Nanobody variants against the POTRA domain of FtsQ

The target was the POTRA domain of the cell division protein FtsQ from Chloroflexus aurantiacus. The site comprised a strand, the following loop and helix, and a residue from a later loop.

Target sequence: FRVQTVEVVGAEFLSPERIVAAVPLRGLPIWLVDEEQAVAPLLTSPFVEEARLTLSLPDRARIVIVER

Starting nanobody (VHH) sequence: DVQLVESGGGLVQPGGSLRLSCAASGFTSSIAYMGWFRQAPGKEREFIGAINIGLDIIYYAVSEKGRFTISRDNSKNTLYLQMNSLRPEDTAVYYCAASSDEDLPTFRDGSFDYWGQGTLVTVSS

Structure prediction before any mutation:
């Protein structure tokens, strides 16, 4: 199972391109992705309050962002 | 020049489901984002979600509660909004929108260049 579908929730003011660039998931085997480490780059932004990643079989990744 | 046409709106009972479609035509190769907005009577237009066509990445508004799903067919010319567990507060005109800007800064209605005419969804007994 590899990440094919990426969904982002809560990114209304942040650039969509920057979010995707910070969390490059597509094509990775789901079992190799560490959910906390994957979103750590997003948490370095002063505009991000929280970030979480949820992986769902067979191929879905969901990133939830709370903007400041 | 791009034209967007929504369809699938109508009257549905609370708890029901609807699937909205947005057919894109014209110079569709220029489209970088397609998305859905809605506007209830007396309220501002509200972002629901959008897809980045080139990356095939779907974005949902912070208010999204998991009842709505965005998808498209493989041709990239038709966008769908699947709405489940509909409630009376979902009553609104639903708009399809598109942007040719690959570096879209935000998902506000001002960031989208092309708009459909809207399709009315009424959720009522």
């Amino acid at each position: 199972f590899r990440v094919q579908t990426v969904e982002v929730v809560g990114a209304e003011f942040l650039s969509p391109e920057r979010i995707v660039a910070a969390v490059p998931l597509r094509g990775l085997p789901i079992w190799l992705v560490d959910e906390e480490q994957a979103v750590a780059p997003l948490l370095t932004s002063p505009f991000v309050e929280e970030a979480r990643l949820t992986l769902s079989l067979p191929d879905r990744a969901r990133i939830v962002i709370v903007e400041r | 020049d791009v034209q967007l046409v929504e369809s699938g709106g109508g009257l549905v009972q609370p708890g029901g489901s609807l699937r909205l479609s947005c057919a894109a035509s014209g110079f569709t190769s220029s489209i970088a984002y397609m998305g859905w907005f809605r506007q209830a009577p007396g309220k501002e237009r509200e972002f629901i979600g959008a897809i980045n066509i080139g990356l095939d990445i779907i974005y949902y508004a912070v208010s999204e509660k998991g009842r709505f799903t965005i998808s498209r067919d493989n041709s990239k010319n038709t966008l769908y909004l699947q709405m489940n567990s509909l409630r009376p507060e979902d009553t609104a005109v639903y708009y399809c929108a598109a942007s040719s800007d690959e570096d879209l800064p935000t998902f506000r209605d001002g960031s989208f260049d092309y708009w459909g005419q809207g399709t009315l969804v009424t959720v009522s007994s």

Numbering is sequential along each chain rather than by an antibody scheme. All structures and binding effects were model predictions and may differ from what experiments would show.

In the starting model, binder Ile58 and Tyr60 paired backbone to backbone with target Val6, Val8 and Gly10, while binder Tyr33, Tyr59 and Phe107 gathered around target Pro16. Each mutant was made from, and compared with, the best design so far, termed the incumbent.

The swap E102Y in CDR3 kept predicted binding steady. Binder Glu102 had only grazed target Glu17, and the tyrosine found no lasting contact, so there was apparently little to lose. The starting design remained the incumbent.

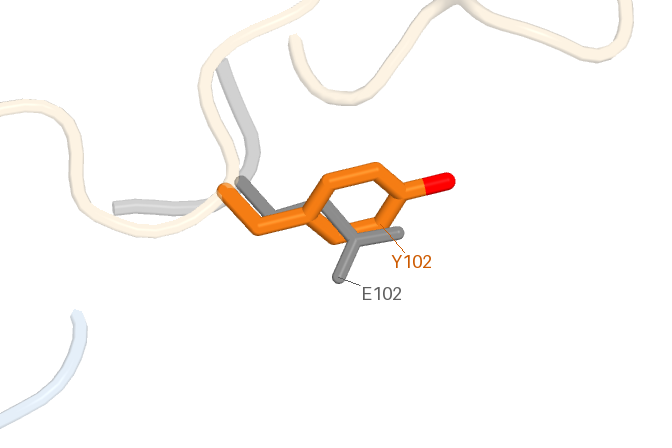
The E102Y swap, with the old side chain gray and the new one orange; target residues, blue in close-ups, are too distant to appear here. Throughout, dashed lines are the polar contacts of just the one model drawn; the discussion ignores those that don't recur across predictions.

The binder was altered by Y33I in CDR1 and L104I in CDR3. Its predicted grip stayed about as it was, and neither swap was kept. Tyr33 had rested on target Pro16, and Leu104 had brushed target Ser15 and Pro16. The mutant could not be placed reliably, so the tie said little about either position.

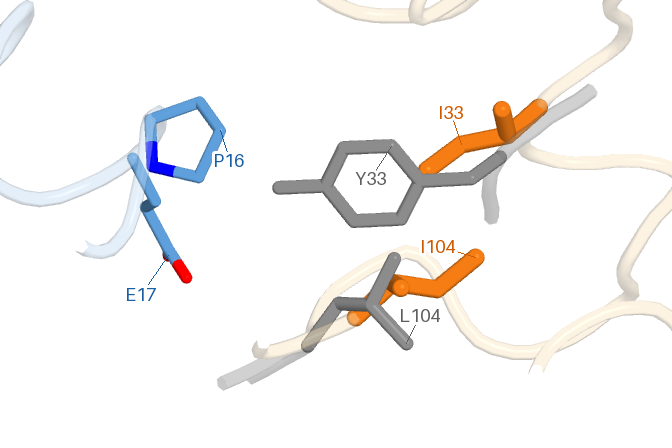
Y33I and L104I with target Pro16 and Glu17.

In the I58R mutant, predicted recognition of the target was better, and it became the incumbent. Like isoleucine, arginine at this CDR2 position formed backbone hydrogen bonds with target Val6 and Val8, so the contacts did not explain the gain. A positive charge may have suited the nearby target Glu7, although no salt bridge was seen.

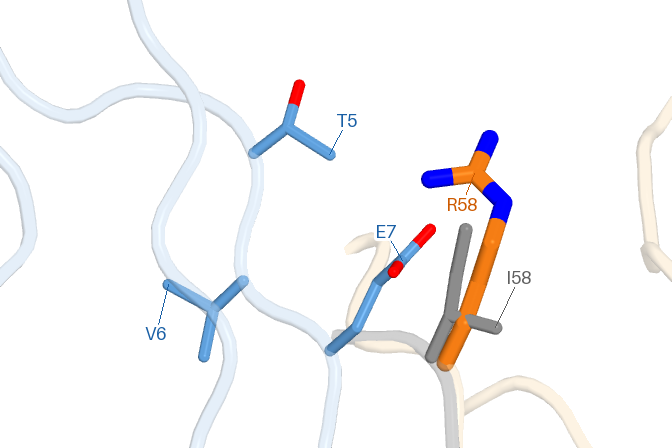
I58R with target Thr5, Val6 and Glu7.

Together, Y33F and D56G left computed binding steady and were not retained. Phenylalanine still lay against target Pro16 but lacked the hydrogen bond that the incumbent's Tyr33 made to target Glu17. Asp56 had lightly touched target Val6 and Arg26, and glycine touched only the former. The tyrosine hydroxyl seemed dispensable in this background.

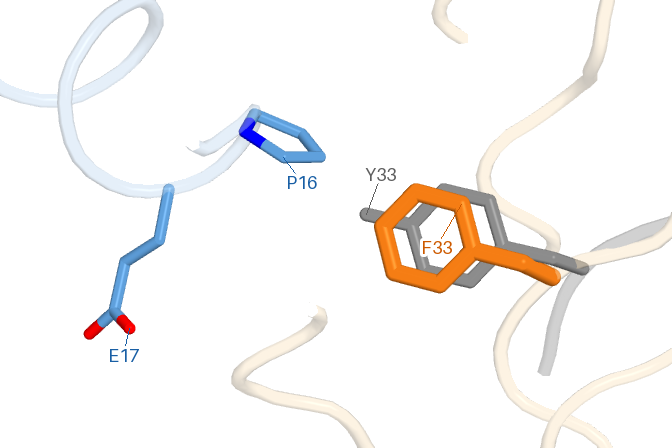
Y33F with target Pro16 and Glu17.

The binder was altered by F107L in CDR3. Its predicted grip was thereby greatly tightened, and the swap was carried forward. Leucine preserved the backbone pairing with target Glu12 and the packing against target Pro16. Elsewhere, binder Tyr59 regained a hydrogen bond to the Pro16 backbone seen in the starting model, and binder Arg108 settled against target Glu12. The smaller side chain may have let its neighbours seat better.

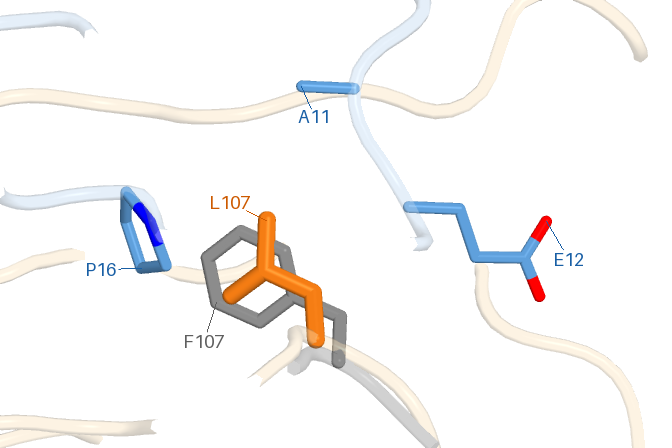
F107L with target Ala11, Glu12 and Pro16.

In the mutant carrying T106S and L107F, predicted recognition was far poorer. Thr106 had packed against target Phe13 and Leu107 against target Pro16, but no dependable pose emerged for their replacements. The return of phenylalanine was a likely cause, given the preceding result, though losing the threonine methyl group may also have mattered.

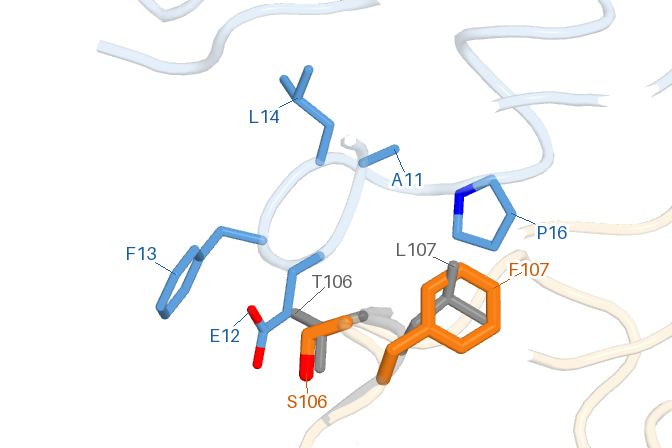
T106S and L107F with target Ala11, Glu12, Phe13, Leu14 and Pro16.

Here D56S in CDR2 kept modelled binding steady, and the incumbent stood. Serine, like aspartate, only skimmed target Val6 and Arg26, suggesting that the charge contributed little in this arrangement.

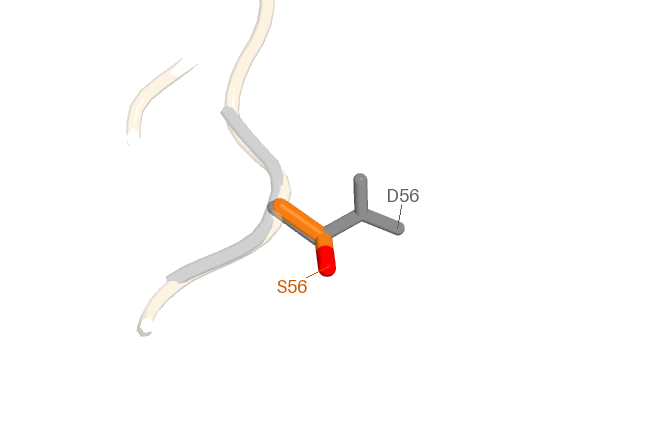
The D56S swap, with no target residue near enough to be drawn.

The binder was altered by Y33R, which loosened its predicted grip. Tyrosine had lain against target Pro16 and Glu17 and hydrogen bonded to the latter, whereas arginine offered only a salt bridge to Glu17. Binder Asn52 and Leu55 also reached that glutamate, but binder Ile57 left target Val6, and target Pro16 lost its hydrogen bond from binder Tyr59 and its packing with binder Leu104. The charge pair apparently could not repay these losses.

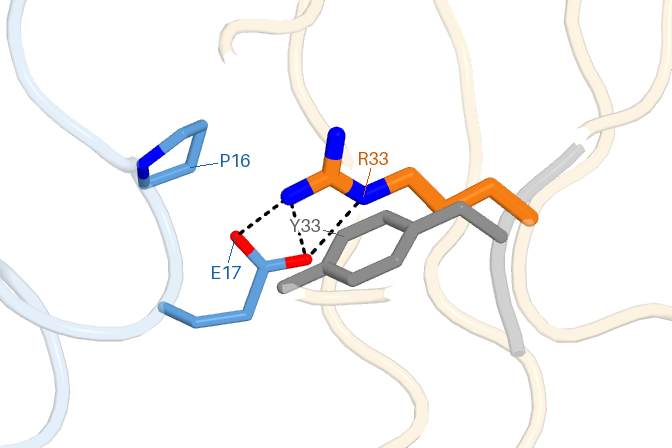
Y33R with target Pro16 and Glu17.

With I57F and L107P, computed recognition was far poorer, and the mutant's placement was uncertain. Ile57 had fitted against target Val6 and Val20, where a ring might be too bulky. Proline, which constrains the backbone and lacks an amide hydrogen, might have disrupted the pairing of position 107 with target Glu12. The two effects could not be separated.

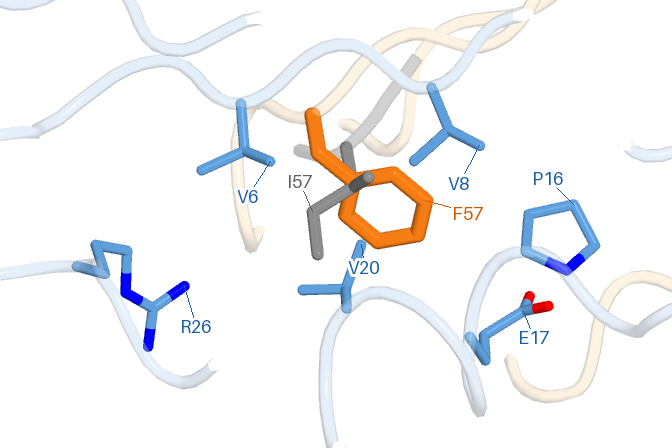
I57F with target Val6, Val8, Pro16, Glu17, Val20 and Arg26.

Here Y33L and Y59F sharply lowered predicted binding. Leu33 scarcely reached target Pro16 and lost the contacts with target Glu17. Phe59 still packed against target Val8 and Pro16 but had no hydroxyl for the Pro16 backbone. Either loss could have been responsible, and a new backbone hydrogen bond between binder Pro105 and target Ser15 did not compensate.

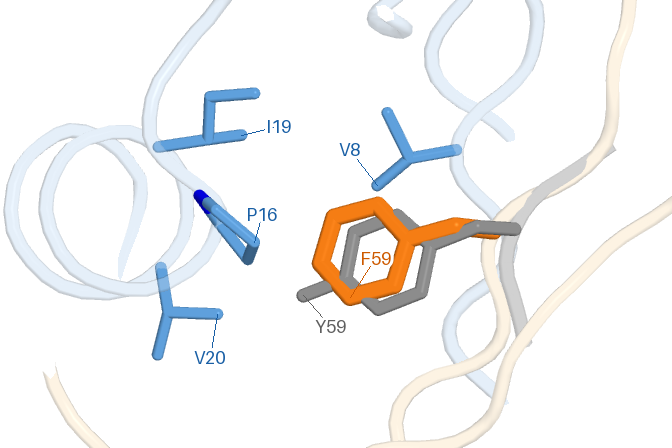
Y59F with target Val8, Pro16, Ile19 and Val20.

The binder was altered by Y59E and L107Y, and its modelled grip was greatly loosened. Glu59 traded the hydrogen bond to target Pro16 for bonds to the backbone of target Gly10 and Ala11. Tyr107 engaged target Glu17 but gave up the pairing with target Glu12. Binder Tyr33 and Leu104 also came away from target Pro16. A charge beside nonpolar target Val8 and renewed bulk at position 107 were both plausible causes.

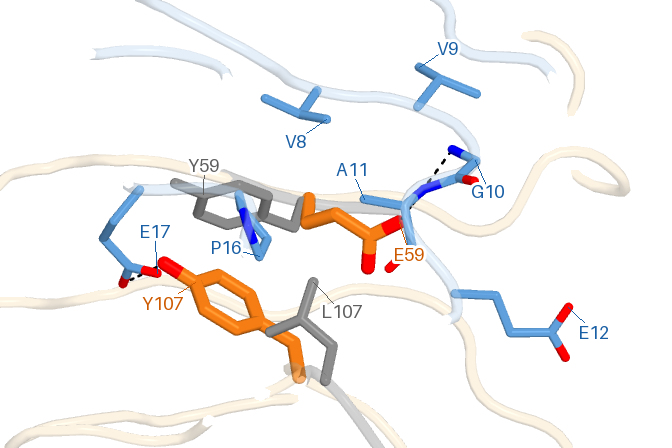
Y59E and L107Y with target Val8 through Glu12, Pro16 and Glu17.

In the D103E mutant, predicted recognition was intact but no better, so the incumbent stayed. Asp103 in CDR3 had made glancing contact with target Glu17, and the longer glutamate packed against it. Repulsion between like charges may have offset any benefit.

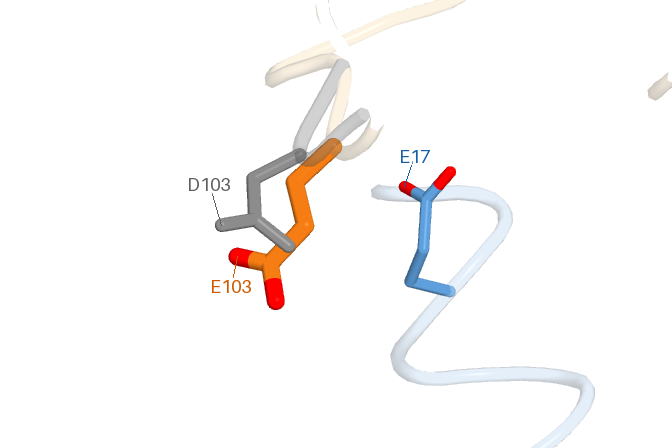
D103E with target Glu17.

The swap D103L also kept computed binding steady and was not adopted. Leucine packed against target Glu17 without bringing a negative charge, which suggested that neither repulsion nor added contact mattered much at this position.

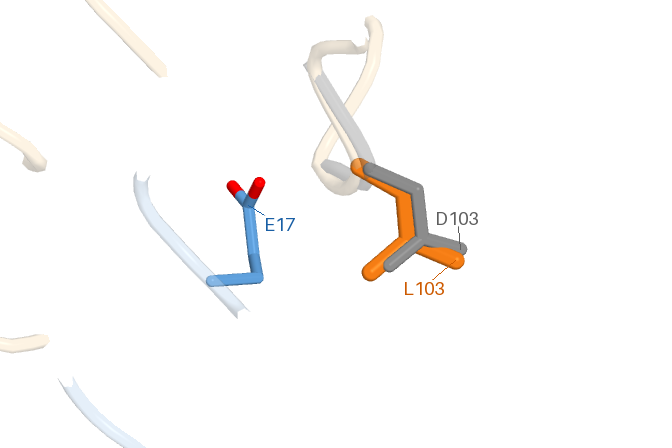
D103L with target Glu17.

The binder was altered by R108S in CDR3. Its predicted grip was thereby greatly loosened. Arginine had lain along target Glu12 and Phe13 and formed a salt bridge with the glutamate. No trustworthy pose was obtained for the mutant, but a short, neutral serine could probably supply neither interaction.

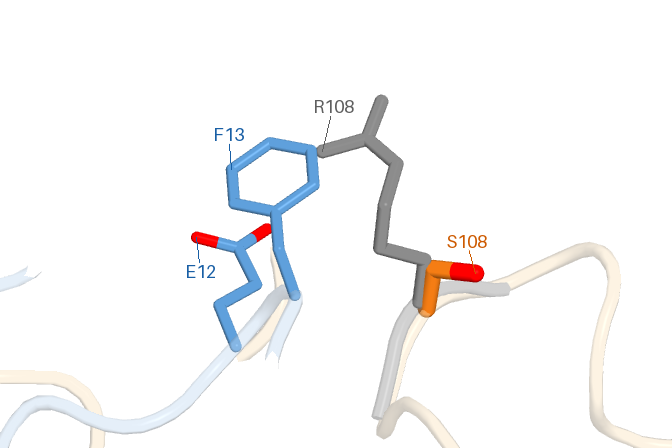
R108S with target Glu12 and Phe13.

In the Y33P mutant, modelled recognition was far poorer. Proline retained none of the tyrosine's contacts with target Pro16 and Glu17, and binder Leu104 lost a backbone hydrogen bond to that glutamate. New packing of binder Val62 against target Val9 was apparently no substitute for this hold on the helix.

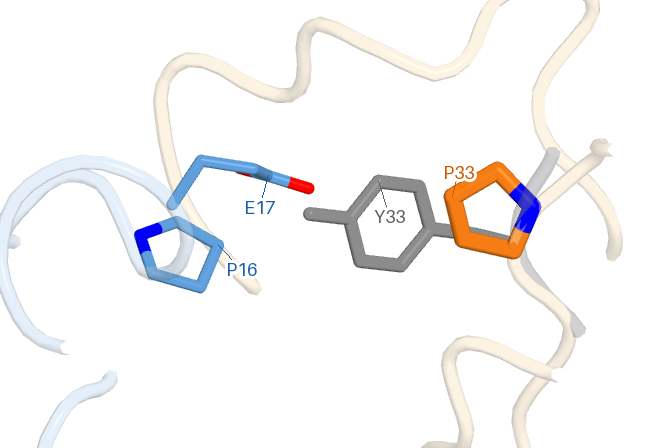
Y33P with target Pro16 and Glu17.

Here I53R and L55G in CDR2 raised predicted binding, and both entered the incumbent. Position 53 had no lasting target contact before or after, and Gly55 lost the backbone hydrogen bond that Leu55 had made to target Arg26. However, binder Asp56 now packed against Arg26, formed a salt bridge with it and paired with the backbone of target Val6, while binder Ile57 left that valine. The gain was probably indirect, through a reshaped loop, and could not be assigned to either swap.

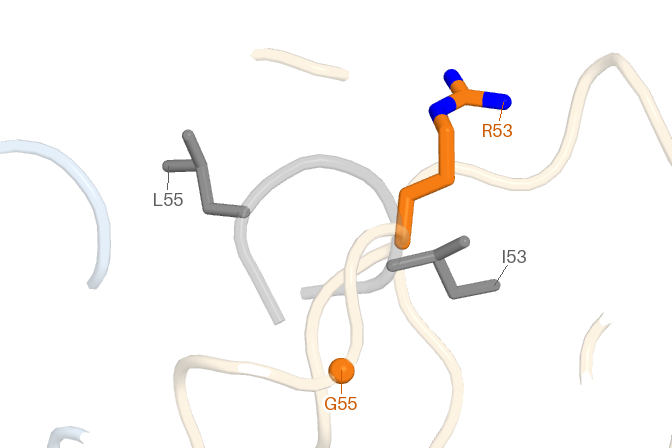
I53R and L55G, with no target residue near enough to be drawn.

The binder was altered by Y59L, which greatly loosened its computed grip. Leucine still lay against target Val8 and Pro16 but could not hydrogen bond to the Pro16 backbone, and new contact between binder Arg58 and target Thr5 did not make up the deficit. Every replacement of Tyr59 lost that bond, suggesting that it mattered, although only this mutant changed the position alone.

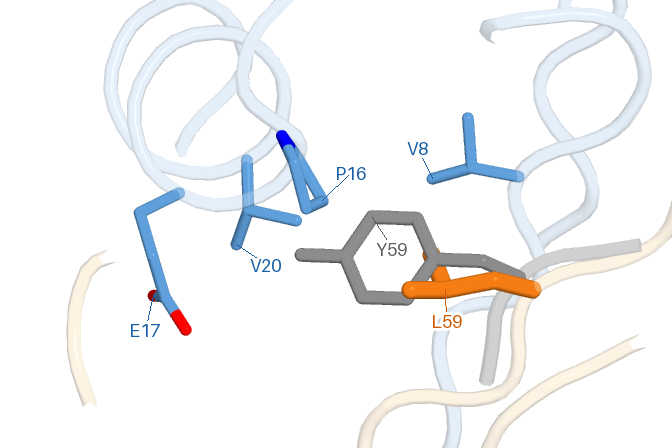
Y59L with target Val8, Pro16, Glu17 and Val20.

The best design overall carried I53R, L55G, I58R and F107L. It was predicted to bind far better than the start, and its interface was modelled with confidence.

Final sequence: DVQLVESGGGLVQPGGSLRLSCAASGFTSSIAYMGWFRQAPGKEREFIGAINRGGDIRYYAVSEKGRFTISRDNSKNTLYLQMNSLRPEDTAVYYCAASSDEDLPTLRDGSFDYWGQGTLVTVSS

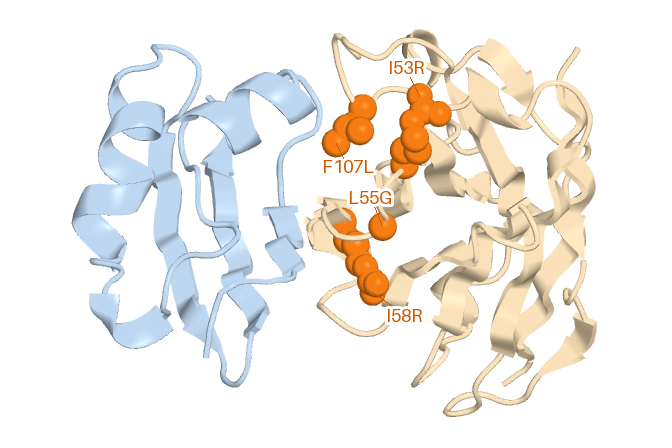
The final complex, with the target pale blue, the binder pale orange and side chains that differ from the start as orange spheres.

Taken together, the predictions favored a binder that paired with the target strand through the backbone of positions 56, 58 and 60 and enclosed target Pro16 with side chains. That enclosure was best served by an aromatic ring at binder position 33, tyrosine with its hydroxyl at 59 and leucine at 107. Binder Thr106 and Arg108 covered target Phe13, with the long, positive arginine also matching target Glu12. Arginine was preferred to isoleucine at 58, and the combination of Arg53 and Gly55 appeared to bring binder Asp56 onto target Arg26. Binder positions 102 and 103 tolerated the swaps tried. The predictions argued against arginine or proline at 33, replacing Tyr59, placing an aromatic ring at 107 or cutting Arg108 back to serine, even where such swaps added contacts elsewhere.